# Fitting a minibinder to an HD domain-containing protein

A histidine sits on one helix of this HD domain-containing protein from Oscillospiraceae, offering both a flat ring to pack against and nitrogens for hydrogen bonds. Our 70-residue minibinder approaches it with two helices and an acidic N-terminal tail. All structures and binding effects here are model predictions, not experimental findings.

Target sequence: MKDELLQLFPEIGLIGNAALQKNVIDTYIAALEQGNWKVKELCELPFTLDFPEFIFSYADHVHGVTQISAEAAKAFNRTYASNKKYQVNVDLTIAGALLHDVGKLLEYERSENGYFRKTAYGKALRHPVSGAILAHACGCPQELCHIIAVHAAEGDCSIRSPEAIIVNKADFINFDIINSLRGSDT

Starting binder: GDDDDDDYDDEYTPLQKELRKAIKEIYKDYRKAREEAKKNGEDTKEAEEEFLEKFMEAMKEQAEKVKAAL

Computed backbone of the complex, before any changes:
């Protein structure tokens, strides 16, 4: 399971902080076990049930958000390198982006007929909340759990750390571009 | 993003509305603690830590209520 995760998400290897890297791996293993998912099924699960058609997978979406988040954090740090106060934690940003949708593994299920739907738990408790709770139970530090908890609308009435701002914006950049392009006529 | 139902209050369950209200109160308390720390020449780390703890507690409480209702 761990080796399959590292093959699916090579971005885990970009996390230099070993404790954060372990936190991401352990949280995904817990989510896969609790939701009864095989690693390869993350390439079949649609990234959202909001669209009627399959466009991109959960894995595609995590890749996109993570890569944009990592590049944004690095660019910010390069631009403002003259003042150490204005730096963001790149490892924490990557870890948060990798985990931001992990609660969907508790929110979605494959039905007996093979289609995907929300679980009863997922209808009642959105993935920013369930994902942050799971991450916390797996030993993730509060700063990492925060990124997960506030990455969507649940965070709009709250503060967002600098790393959480990056993940939130990267998530909506990906979603909004895909949504814009899917609405275009050929 | 992929959770575009955040703009529609009619889509929130009563329990989800409770969590949003709790988060607003926790944020209000955080702002007061942050302003007090600034007035006293103190850093804001303690206020931030308390905010993160209270936010996590509020989410866990909602999850327990959801489990009880299922």
């Amino acid at each position: 399971m761990k080796d399959e995760l590292l093959q699916l998400f090579p971005e885990i290897g970009l996390i230099g902080n070993a404790a954060l890297q372990k936190n991401v791996i352990d949280t995904y293993i817990a989510a896969l076990e609790q939701g009864n998912w095989k690693v390869k099924e993350l390439c079949e699960l649609p990234f959202t049930l909001d669209f009627p058609e399959f466009i991109f997978s959960y894995a595609d979406h995590v890749h996109g958000v993570t890569q944009i988040s990592a590049e944004a954090a690095k660019a910010f740090n390069r631009t403002y390198a003259s003042n150490k106060k204005y730096q963001v934690n790149v490892d924490l940003t990557i870890a948060g982006a990798l985990l931001h949708d992990v609660g969907k593994l508790l929110e979605y299920e494959r039905s007996e007929n093979g289609y995907f739907r929300k679980t009863a738990y997922g209808k009642a408790l959105r993935h920013p909340v369930s994902g942050a709770i799971l991450a916390h139970a797996c030993g993730c530090p509060q700063e990492l759990c925060h990124i997960i908890a506030v990455h969507a609308a649940e965070g709009d009435c709250s503060i967002r750390s600098p790393e959480a701002i990056i993940v939130n914006k990267a998530d909506f950049i990906n979603f909004d571009i895909i949504n814009s392009l899917r609405g275009s006529d050929t | 993003g992929d959770d575009d139902d955040d703009d529609y209050d009619d889509e929130y369950t009563p329990l989800q509305k409770e969590l949003r209200k709790a988060i607003k109160e926790i944020y209000k308390d955080y702002r007061k603690a942050r302003e007090e720390a600034k007035k006293n020449g103190e850093d804001t780390k303690e206020a931030e830590e308390e905010f993160l703890e209270k936010f996590m507690e509020a989410m866990k409480e909602q999850a327990e209520k959801v489990k009880a209702a299922l």

The binder's second helix runs from the target's Gln142, past His136 and the nonpolar Val129 and Ile133, to Tyr121. Its first helix meets the target loop spanning Cys157 to Ile159. Substitutions always refer to the binder, and each design is built on and compared with the reference, the best design so far.

## The face around His136

Probably, I23V+F51Y+E53A+L70K leaves the binder holding the target less tightly. Tyr51 adds a hydrogen bond to the target's Ser158, and Ala53 makes a backbone hydrogen bond to Gln142. Val23, like the isoleucine before it, only grazes the target, while Lys70 gives up leucine's packing on Ala120 and Tyr121. That loss may outweigh the new bonds, but the substitutions cannot be judged separately. The starting binder remains the reference.

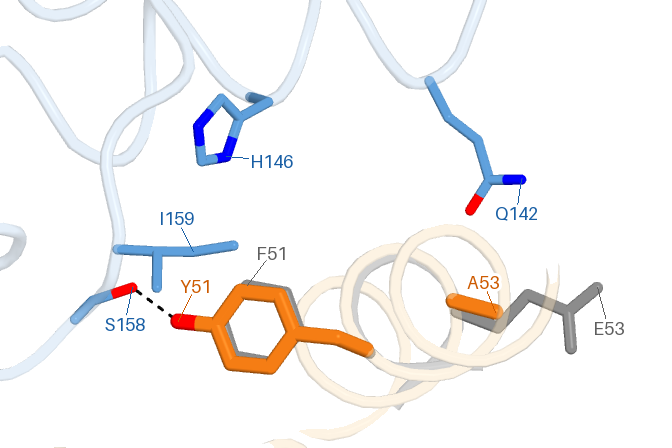
F51Y and E53A near the target's Gln142, Ser158 and Ile159, with old side chains gray, new ones orange and target residues blue. The close-ups each come from a single predicted structure, whose polar contacts are dashed; the discussion ignores those that don't recur across predictions.

The predicted effect of K60L on affinity is beneficial. Lys60 packs on the target's His136 and hydrogen-bonds to it. Leucine forfeits the bond but packs on both His136 and Ile133, suggesting that covering this patch with nonpolar atoms is worth more than the lysine's polar contact. This design becomes the reference.

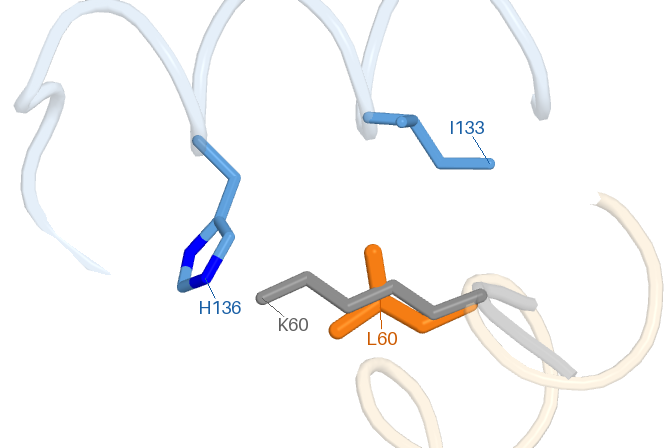
K60L beside the target's Ile133 and His136.

Against that reference, the modelled binding outcome for M56I is a large loss. Met56 lies against the target's His136 and Cys145; isoleucine keeps His136 but trades Cys145 for Gln142. Isoleucine is shorter and branches close to the backbone, so it may fit poorly where a flexible methionine settles easily. Met56 stays.

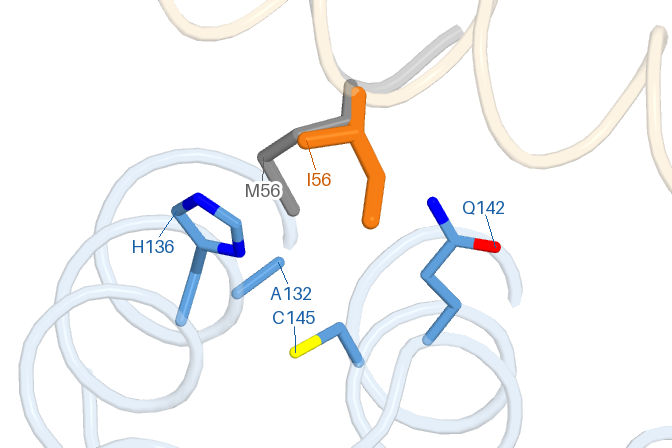
M56I among the target's Ala132, His136, Gln142 and Cys145.

With D3Q+Y30M+M56R+M59K, binding drops sharply, per the model. No reliable bound arrangement emerges, so there are no new contacts to read. In the reference, Asp3 hardly meets the target, Tyr30 rests on its Ile159, and Met59 nestles among its Val129, Ala132, Ile133 and Ala149. Putting charges in place of both methionines is a plausible cause, since burying charge is costly. The design is dropped.

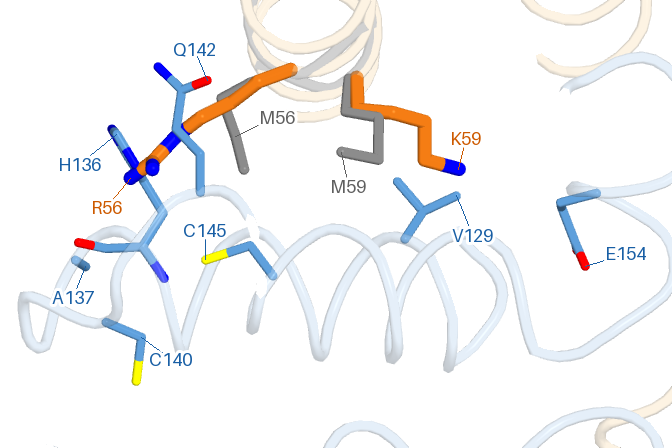
M59K and M56R laid onto the earlier design's pose, near the target's Val129, His136 and Cys145.

Predicted binding strength for M59L seems lower than for the reference. Leucine keeps the target's Val129 and Ile133 but misses Ala132 and Ala149. Nearby, the binder's Met56 moves from Cys145 to Ile133, and Leu60 loses Ile133. Methionine's extra reach appears useful in this arrangement, and it is retained.

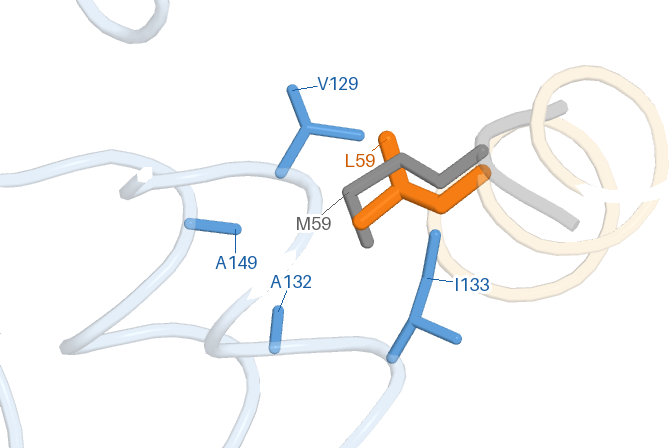
M59L with the target's Val129, Ala132, Ile133 and Ala149.

The D4E+F55P+L60T+L70K design is predicted to underperform the reference by a wide margin. The binder adopts a different pose, with Pro55 on the target's Val129 and Ile133, whereas Phe55 packed on Val150. Glu4, Thr60 and Lys70 find no lasting contact. Proline tends to disrupt a helix and two packing leucines are gone, so several explanations compete. Nothing carries forward.

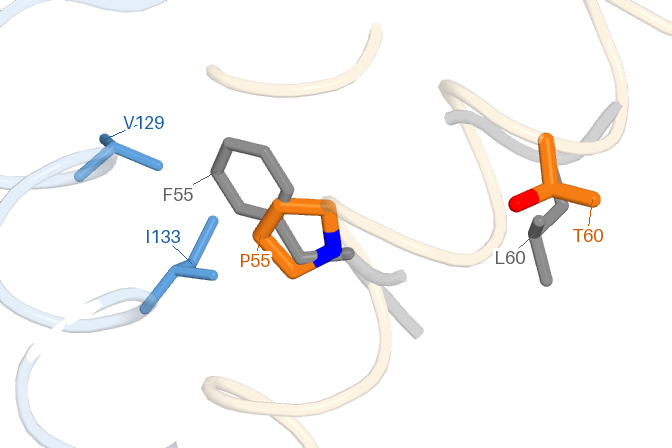
F55P and L60T near the target's Val129 and Ile133, with the old binder laid onto the new pose.

## The binder's termini and the Gln142 edge

L70Y probably loosens binding, according to the model. Leu70 packs on the target's Ala120 and Tyr121, while tyrosine packs on Ala124 instead. The larger ring may simply suit that spot less well, and the reference keeps its leucine.

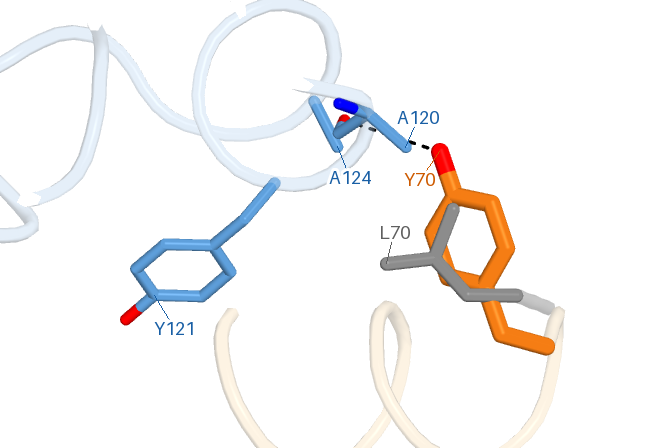
L70Y near the target's Ala120, Tyr121 and Ala124.

The expected effect of D4Y+Y30Q+E53R+Q62L on affinity is detrimental. Tyr4 finds the target's Phe172, and Gln30 exchanges packing on Ile159 for a hydrogen bond to Ser158. Arg53 remains marginal, and Leu62 loses glutamine's contact with Leu125. The pose shifts, drawing the first helix toward the target's Lys123 and Leu125 while Phe51 leaves Ile159. Uncovering that isoleucine may cost more than the new contacts return. The design is set aside.

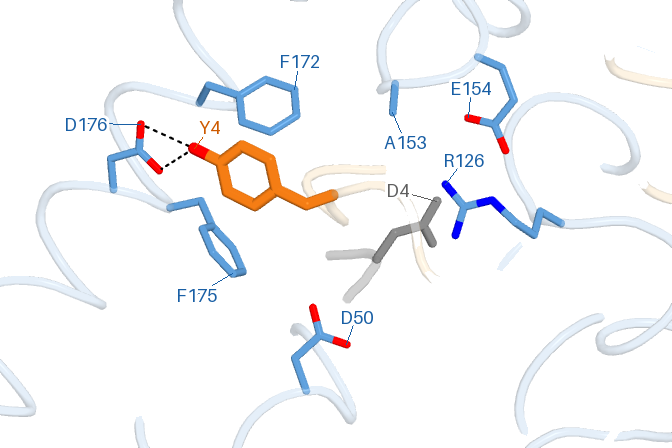
D4Y near the target's Asp50, Phe172 and Phe175.

For E53V, the computed binding outcome is a wash. The pose moves, but valine, like glutamate, only brushes the target's Gln142. The charge at this position apparently matters little, and the reference stands.

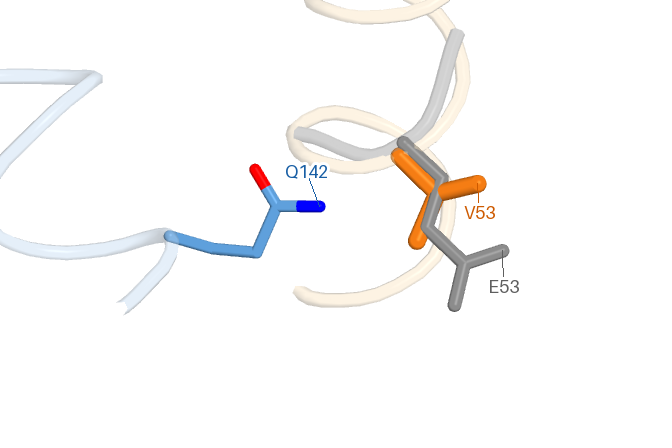
E53V beside the target's Gln142.

With D2V+V66W, predicted binding holds about steady. Val2 loses aspartate's faint contacts. Trp66 adds the target's Ala120 to the Tyr121 and Ala124 that valine already covers, but the binder's Leu70 comes off Tyr121. The tryptophan may largely redistribute existing packing, and neither substitution is kept.

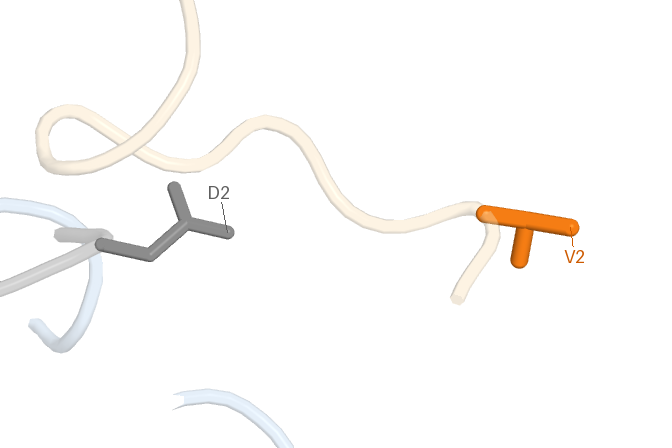
D2V with the old binder laid onto the new pose and no target residue close enough to draw.

## The Ile159 loop and the Ile133 patch

Modelled binding for E49D+F51I seems far weaker than for the reference. Phe51 packs on the target's Ser158 and Ile159, whereas isoleucine merely skims Ser158. The pose shifts, and Asp49 gains a backbone hydrogen bond to Gln142. Loss of the ring is the likelier cause, though it is not tested alone. Both substitutions are discarded.

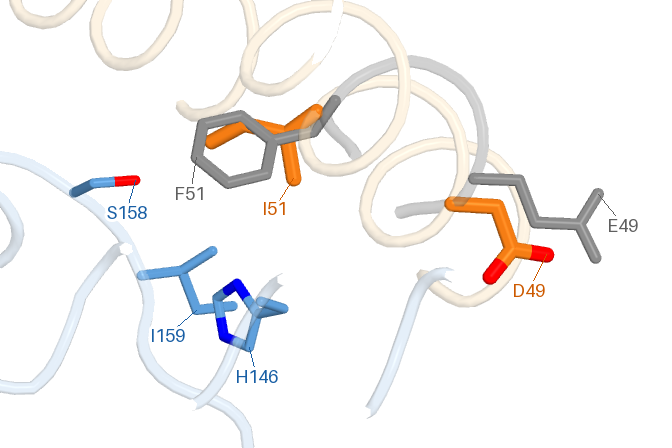
F51I and E49D, with the target's His146, Ser158 and Ile159.

L60A is predicted to fall far short of the reference. The model can no longer place the binder with confidence. Alanine's methyl group presumably cannot span the target's Ile133 and His136 as leucine does, and this single substitution argues that position 60 needs bulk. Leu60 stays.

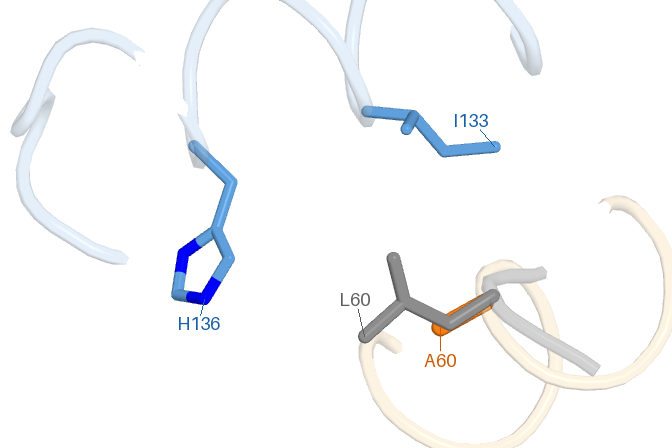
L60A beside the target's Ile133 and His136.

Probably, E53T+L60Y leaves the binder gripping the target more tightly in the model. Tyr60 packs on the target's Ile133 and His136 and also hydrogen-bonds to the histidine, combining what leucine and lysine each offered. Thr53 bonds to Gln142 through both side chain and backbone. Elsewhere, Ile23 gains the target's Cys157 and Leu52 gains Glu143, while Leu19 leaves Val129 and Met56 leaves Cys145. Either substitution could account for the improvement, and both enter the new reference.

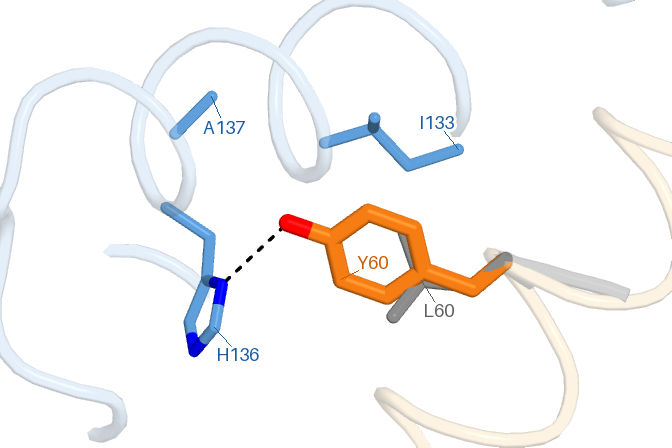
L60Y with the target's Ile133, His136 and Ala137.

## The surface around Leu125 and Val129

The computed effect of Q16Y+Y27K+E61A+A63L on affinity is beneficial. Where alanine scarcely reached the target, Leu63 packs on its Tyr121, Leu125 and Ile133. Tyr16 replaces glutamine's glancing contacts with packing on Glu154. Lys27 keeps tyrosine's contacts with Ser158 and Ile159, and position 61 stays clear of the target.

The binder's Tyr8 also settles on the target's Arg126, and Tyr12 on Lys123 and Ala124, although Met59 loses Ala132 and Ala149 and Gln62 loses Leu125. Filling the nonpolar space at position 63 is an attractive explanation, but it is not isolated. The whole design becomes the reference.

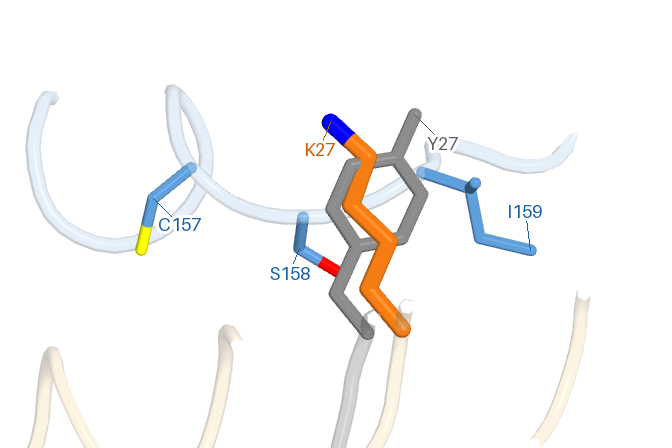
Y27K beside the target's Cys157, Ser158 and Ile159.

On this reference, the predicted outcome for M59L is essentially a tie. Methionine and leucine both pack on the target's Val129 and Ile133; meanwhile, Leu70 gains Tyr121 and Leu63 loses Leu125. Met59 no longer packs on the two target alanines, which may be why shortening it now costs so little. The reference is unchanged.

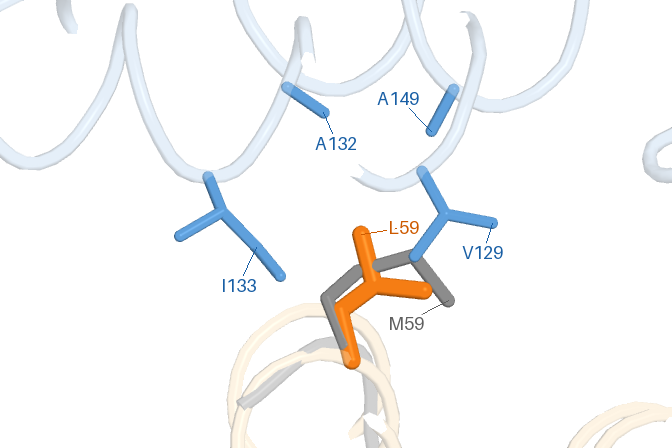
M59L near the target's Val129, Ala132, Ile133 and Ala149.

K21Q+M59L is expected to perform much like the reference. Neither lysine nor glutamine at position 21 engages the target, and Leu59 again matches methionine on the target's Val129 and Ile133. Neither substitution is adopted.

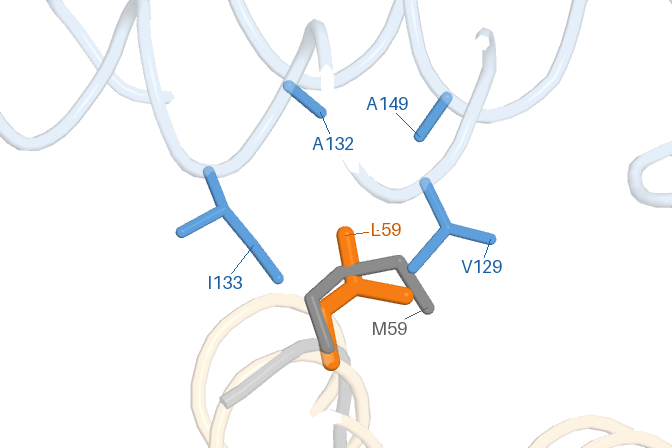
M59L, from the K21Q+M59L design, with the target's Val129, Ala132, Ile133 and Ala149.

## What the target asks of a binder

The best design carries Q16Y+Y27K+E53T+K60Y+E61A+A63L relative to the start. It is predicted to bind far better than the starting binder, with a confidently modelled interface.

Final binder: GDDDDDDYDDEYTPLYKELRKAIKEIKKDYRKAREEAKKNGEDTKEAEEEFLTKFMEAMYAQLEKVKAAL

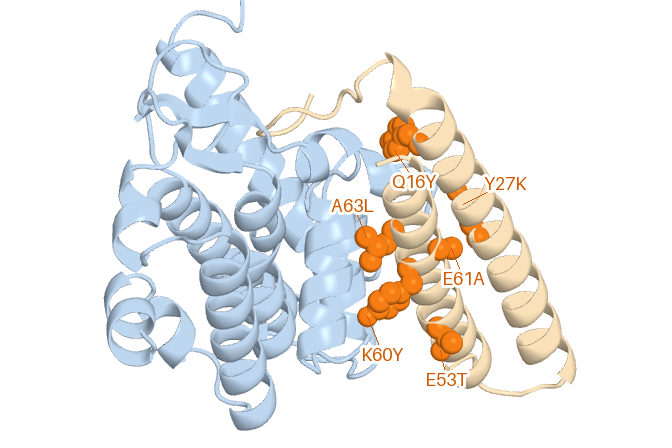
The whole final complex, with the target pale blue, the binder pale orange and side chains that differ from the start as orange spheres.

The predictions favor a largely nonpolar second helix. Binder position 60 needs a substantial side chain across the target's Ile133 and His136, either leucine or a tyrosine that can also hydrogen-bond. Methionine is preferred to isoleucine at 56, against His136. Position 59 suits methionine on Val129 and Ile133, with leucine tolerated in the final setting.

With less direct evidence, they favor Phe51 against the target's Ile159, Phe55 on Ala149 and Val150, Leu63 beside Leu125, and Thr53 bonding to Gln142. On the first helix, Tyr16 and Tyr30 extend the packing to the target's Glu154 and Ile159.

Avoid shrinking position 60, and be wary of losing the ring at 51, placing proline at 55, charging 56 and 59, or putting lysine or tyrosine at 70. In these models, new hydrogen bonds at the edges do not rescue designs that give up nonpolar packing.